The starting design was a nanobody against a lysozyme inhibitor from Rhodobacterales, with all three CDRs resting on a surface of strands and loops. All structures and binding effects here came from computation, not experiment.

Target: MRVLLMSLLALPLPLPALASDYSCNFSKECYEDEACAASDFTVEVRSGEDKMVTDFGTFPILAKRDEPDVLTVFVHSEGAVYLLSAGPRAARFTAHVTQGPQSITYLGLCEKVG

Starting nanobody: QVQLVESGGGLVQAGGSLRLSCAASGSTNNFPLMGWYRQAPGKQRELVAAINVKGSTDYADSVKGRFTISRGNAKNTVYLQMNSLSVEDTAVYYCAAGFTPNSSYPGRERYWAYWGQGTQVTVSS

Predicted starting complex, target first:
């Protein structure tokens, strides 16, 4: 009587590629050509959901440019257009406000999360 | 088509209190920053108080300890509680909203995208 031992080979499941989310803090605010001032402005980029989350709203990402070291996202609101770039050593958030028009640039850092 | 509408102005005796309200219409998202300015006769318009969506505040030195800015529960609603009023507080008070999400240096009028029509506050001695 031969007992056939069938070894179940567990195929490795591919791990889902984690979409990179970013947590950003912008510690400086620069209005037009004025001297920059301190800020504490935070943004979360949920790349997998195509959302930019702020304390003043959640915005769909209308366009993004995903490069090896830099993610850039473009967002529209009723009175402003937002552009955010997250790099390894620096992050930039720019608001182009239709009233005026005028621009406000934020300087800071983003960290990958999750 | 954003409109800011102030209310709550009026005549009050020195030492009294008033509460100003401002509500915005025509916007589906909160403004990062809202605030109050005032203009007394013959003077430049000046910042009184500003508040961001996190509740961080900034006040003019002349009103610290007497005035309190707060956000309401409704979107784009702010209040200014004015206590211990004096004749020097007599002014037209303007609500303002802007796209600078921090309360640093909100005293530059150019930062603010939208302005209300103003509400008169008169303090009699």

Numbering is sequential along each chain, with no antibody scheme. CDR1 and CDR2 gathered around target D55 and F56. CDR3 laid F99 and P101 against largely hydrophobic surface, while its R108 and R110 formed salt bridges with target E34.

The first trial, W112Y in CDR3, was predicted to bind more strongly than the start and became the parent sequence. The tryptophan had made no lasting contact, and the tyrosine only grazed target Q99. The benefit may have been indirect, since the backbone of binder F99 gained a hydrogen bond to target Y82.

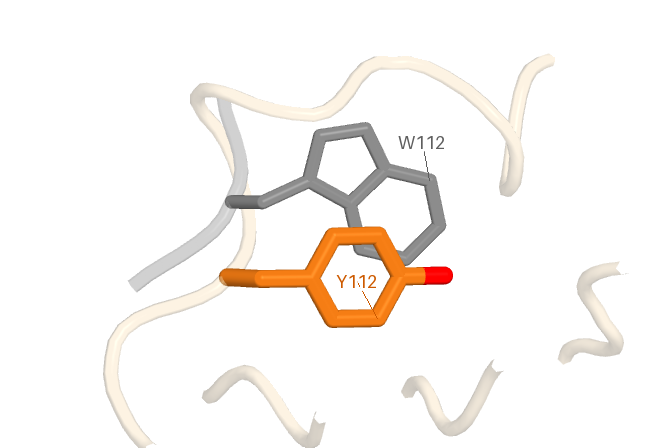
W112Y, old side chain gray and new orange, with no target residues (blue in other close-ups) near enough to draw. The close-ups each come from a single predicted structure, whose polar contacts are dashed; the description keeps to bonds found in a majority of the models.

T100D/R110T in CDR3 strongly disfavored binding in the model and was dropped. D100 hydrogen bonded to target Y106 but sat near the like charge of target E29, while T110 lost the arginine's contacts with target Y31 and E34. Adding negative charge and removing positive charge probably suited this acidic patch poorly, though neither mutation was tested alone.

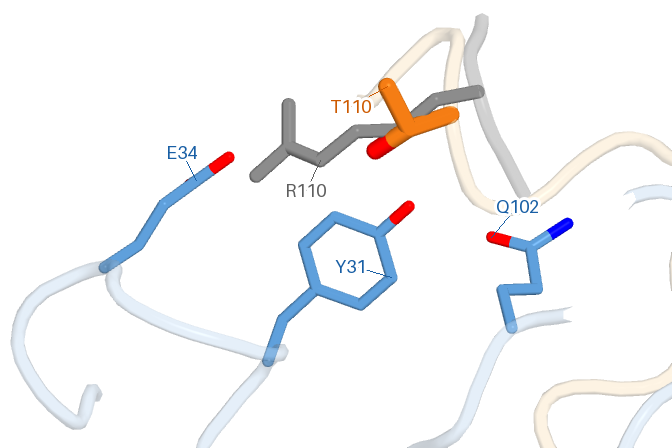
R110T with target Y31, E34 and Q102.

The N29G/R110Y complex was computed to be about as tight as the parent's, so the parent stayed. In CDR1, G29 exchanged contact with target G57 and F59 for a backbone hydrogen bond to target E78. Y110 lost the salt bridge to target E34 but hydrogen bonded to target E29 and reached I104. The gains and losses may have cancelled.

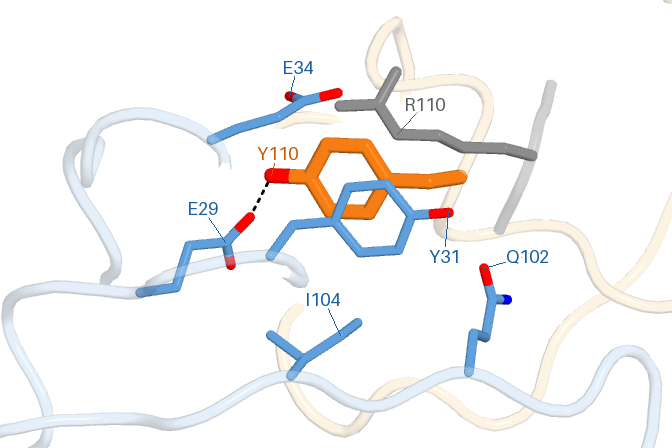
R110Y with target E29, Y31, E34, Q102 and I104.

By the model's reckoning, S103P in CDR3 made a weaker binder, and it was rejected. The serine had hydrogen bonded to target E29, whereas proline merely brushed target F41 and D55 in a shifted pose. Losing the hydroxyl and constraining the loop could both have contributed.

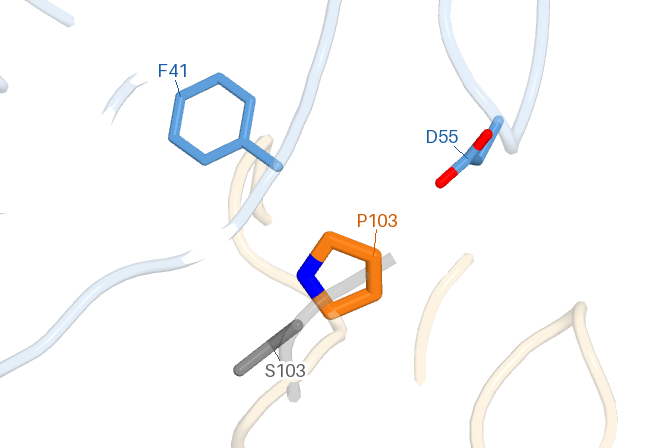
S103P with target F41 and D55, the old binder overlaid on the new pose.

Scoring Y112V suggested poorer binding, so tyrosine stayed. Valine made no persistent contact, the pose moved, and binder F99 lost its hydrogen bond to target Y82. This hinted that position 112 influenced how CDR3 sat.

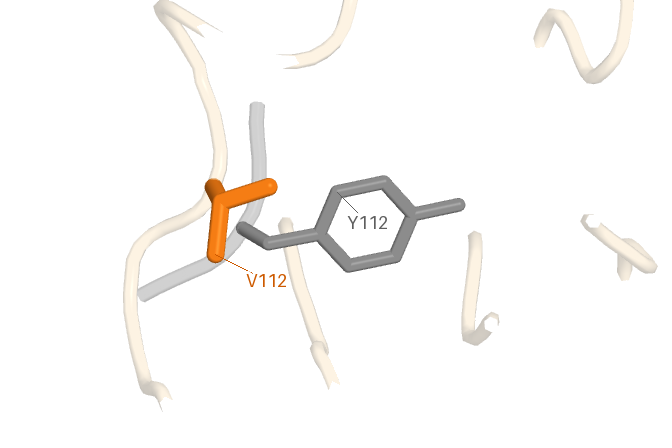
Y112V, with no target residue near enough to draw.

F99L was expected to bind on par with the parent sequence and was not kept. Leucine held on to target G79 and A80 and added V97, while losing target S77, E78 and the bond to Y82. An aromatic ring seemed dispensable here.

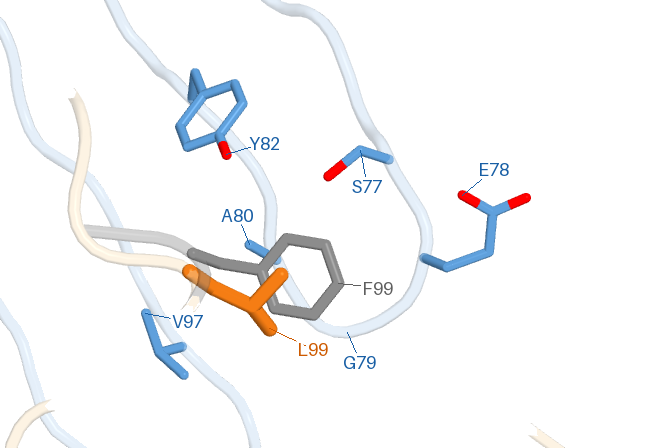
F99L with target S77, E78, G79, A80, Y82 and V97.

V53S/N102R favored binding in the prediction, and both mutations were carried forward. In CDR2, S53 kept the valine's contacts with target D55 and F56 and added a hydrogen bond to D55. In CDR3, position 102 left target F41 to form salt bridges with target E29 and E34 and lie against Y31 and I104. Both plausibly complemented acidic groups, but their shares could not be separated.

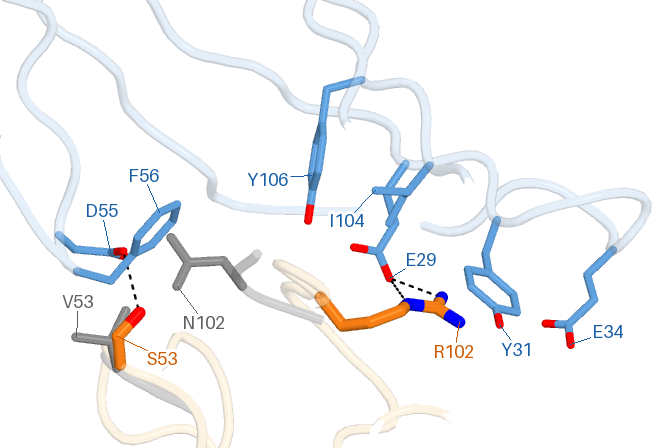
V53S/N102R with target E29, Y31, E34, D55, F56 and I104, the old binder overlaid on the new pose.

The modelled T100E/Y111F complex was less tight than the parent's, and the pair was discarded. F111 touched target Y31 as the tyrosine had. E100 traded target Y31 and Q102 for I104 and Y106, and binder R102 lost its salt bridge to target E29. The added acid was a plausible cause, though not an isolated one.

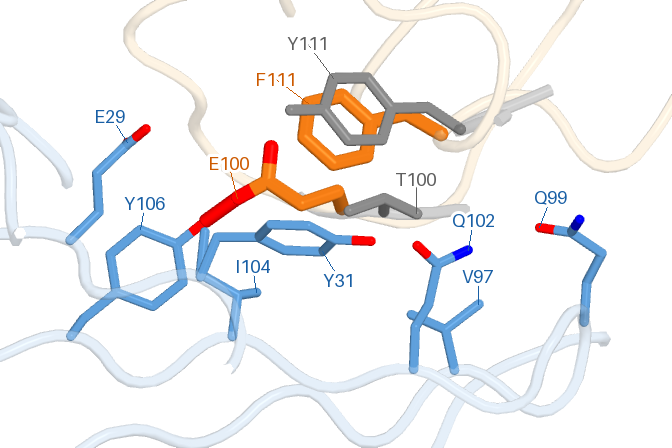
T100E/Y111F with target E29, Y31, Q102, I104 and Y106.

The model rated Y111L about as good a binder as the parent sequence, which stayed in place. Leucine preserved the CDR3 contact with target Y31, suggesting that an aliphatic side chain could stand in for the ring.

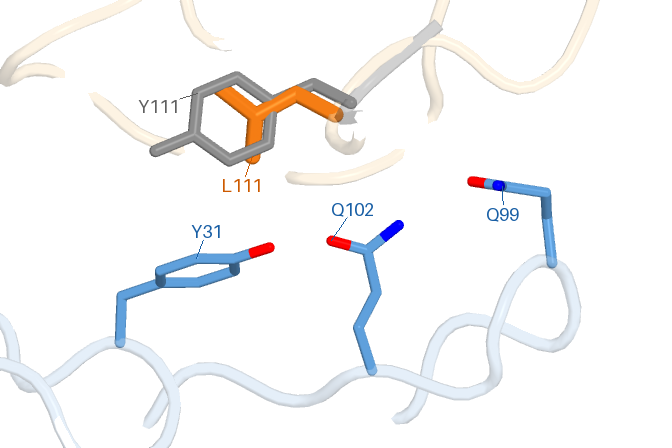
Y111L with target Y31, Q99 and Q102.

Scoring S53T pointed to essentially unchanged binding, and serine was retained. Threonine made the same hydrogen bond to target D55 and the same contact with target F56, so its extra methyl group apparently fitted without adding much.

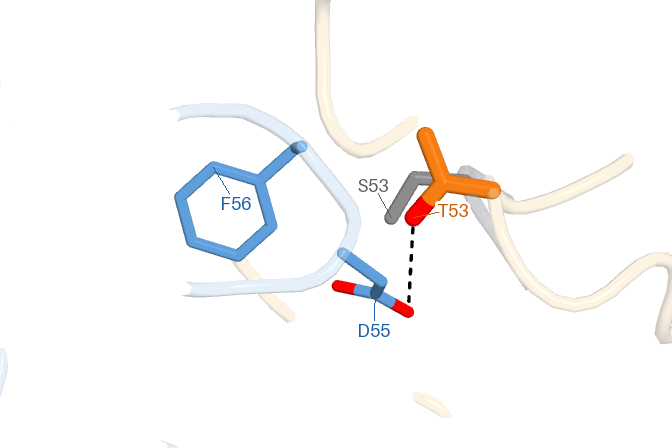
S53T with target D55 and F56.

P32M in CDR1 was predicted to bind far more weakly than the parent sequence and was rejected. Methionine still met target F56 and also reached target Y82, but binder P101 lost its contact with F56. The long, flexible side chain may have disturbed the fit around that ring, or the loop may have needed proline's rigidity.

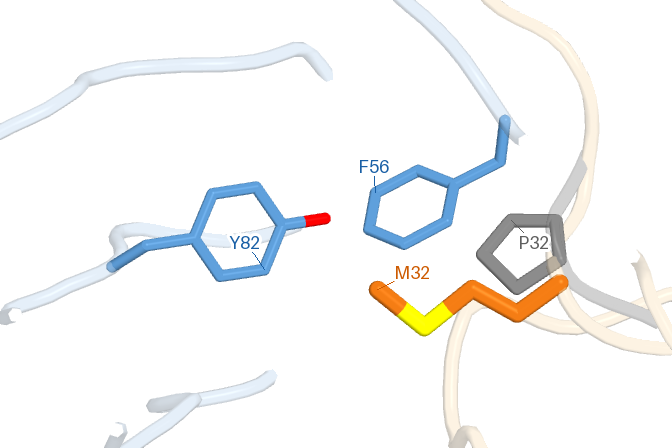
P32M with target F56 and Y82.

R102T favored computed binding and joined the parent sequence. Threonine gave up the salt bridges to target E29 and E34 and the contacts with target Y31 and I104, making just a hydrogen bond to E29. That local trade did not explain the gain. Perhaps the smaller residue let the binder settle better, as its K54 gained a hydrogen bond to target T42 and its F99 regained the one to target Y82.

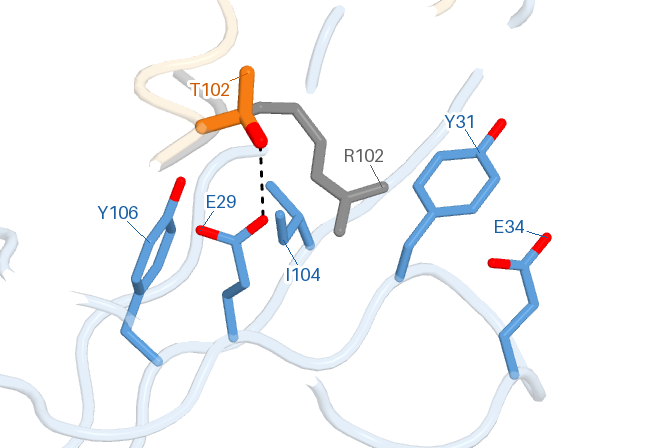
R102T with target E29, Y31, E34, I104 and Y106.

Y111L, tried on this new parent, gave a tighter predicted complex and was kept. Where tyrosine had touched only target Y31, leucine also nestled against target Q102 and I104. The same mutation had been neutral alongside binder R102, which had itself leaned on target Y31 and I104, so removing the arginine may have freed that surface.

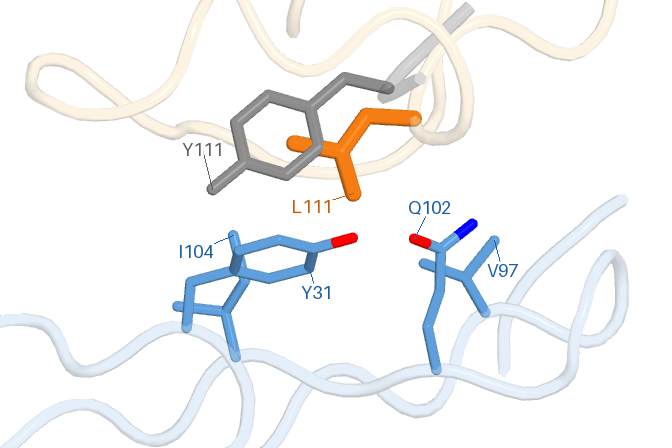
Y111L with target Y31, V97, Q102 and I104.

By the model's estimate, N30R in CDR1 roughly matched the parent sequence, and it was not adopted. Arginine stayed against target F56 but replaced the hydrogen bond to that residue's backbone with one to the backbone of target D55, apparently an even exchange.

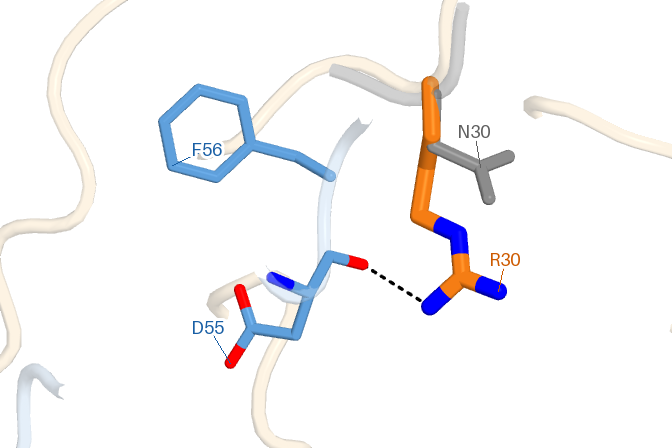
N30R with target D55 and F56.

Scoring P32Y/T100I suggested poorer binding, and neither mutation was kept. Y32 still touched target F56, and I100 extended from target I104 to A95 and V97, but binder S53 lost its close fit against target D55 and F56. Given P32M, replacing the proline was the likelier cause, though this trial could not establish it.

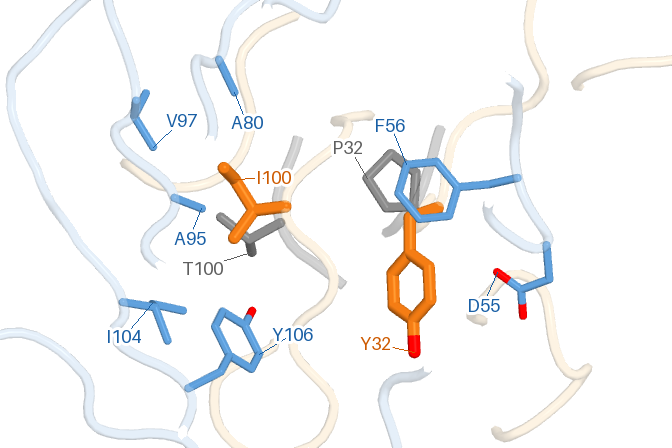
P32Y/T100I with target D55, F56, A95, V97 and I104.

S53F was expected to bind more weakly than the parent sequence and was dropped. The ring lay against target F41 and F56 but could not supply the serine's hydrogen bond to target D55. Binder N52 and K54 also lost hydrogen bonds to target D40 and T42, so the bulk probably disrupted CDR2's polar network.

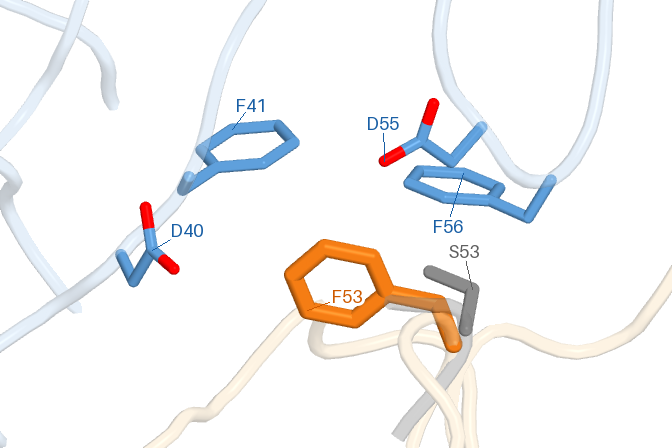
S53F with target D40, F41, D55 and F56.

F99Y had a roughly neutral influence on modelled binding, so phenylalanine stayed. Tyrosine kept the contacts with target E78, G79 and Y82 and added target S77 and A80, without evident benefit.

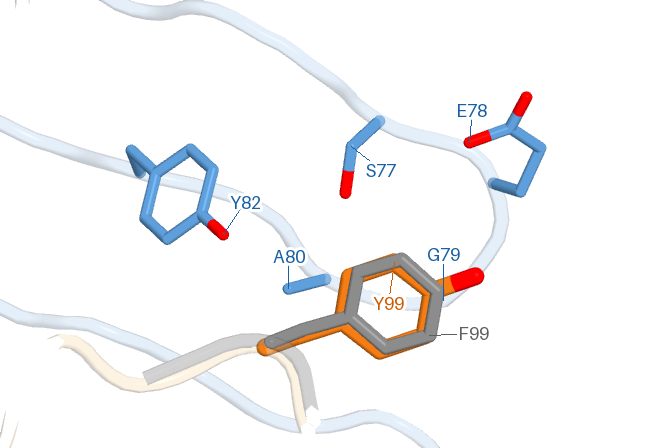
F99Y with target S77, E78, G79, A80 and Y82.

The best design overall was V53S/N102T/Y111L/W112Y, predicted to bind far better than the start and with a confidently modelled interface.

Final nanobody: QVQLVESGGGLVQAGGSLRLSCAASGSTNNFPLMGWYRQAPGKQRELVAAINSKGSTDYADSVKGRFTISRGNAKNTVYLQMNSLSVEDTAVYYCAAGFTPTSSYPGRERLYAYWGQGTQVTVSS

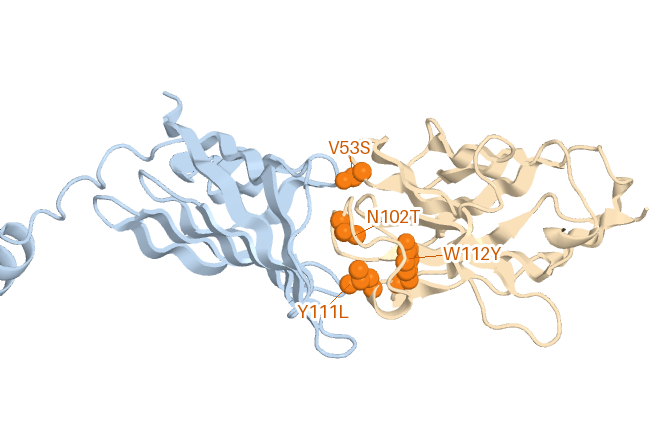
The final complex, target pale blue and binder pale orange, with side chains that differ from the start as orange spheres.

The predictions favored a binder that surrounded target F56 with N30, P32, S53 and P101, and met the acidic surface largely with small hydrogen bond donors. That meant serine or threonine at binder position 53 for target D55, supported by binder N52 and K54, and binder T102, S103 and S104 around target E29. Binder Y105, R108 and L111 covered target Y31, with R108 also pairing with target E34. Leucine at 111 helped only once 102 was threonine. Binder position 99 accepted phenylalanine, leucine or tyrosine, while 112 preferred tyrosine to tryptophan or valine despite hardly meeting the target.

The predictions argued against replacing binder P32 with a large side chain, putting phenylalanine at 53 or placing proline at 103. Acids at 100 also looked unfavorable, although they appeared only in paired mutations. Even on this acidic target, extra salt bridges did not guarantee better predicted binding, since threonine outranked arginine at 102.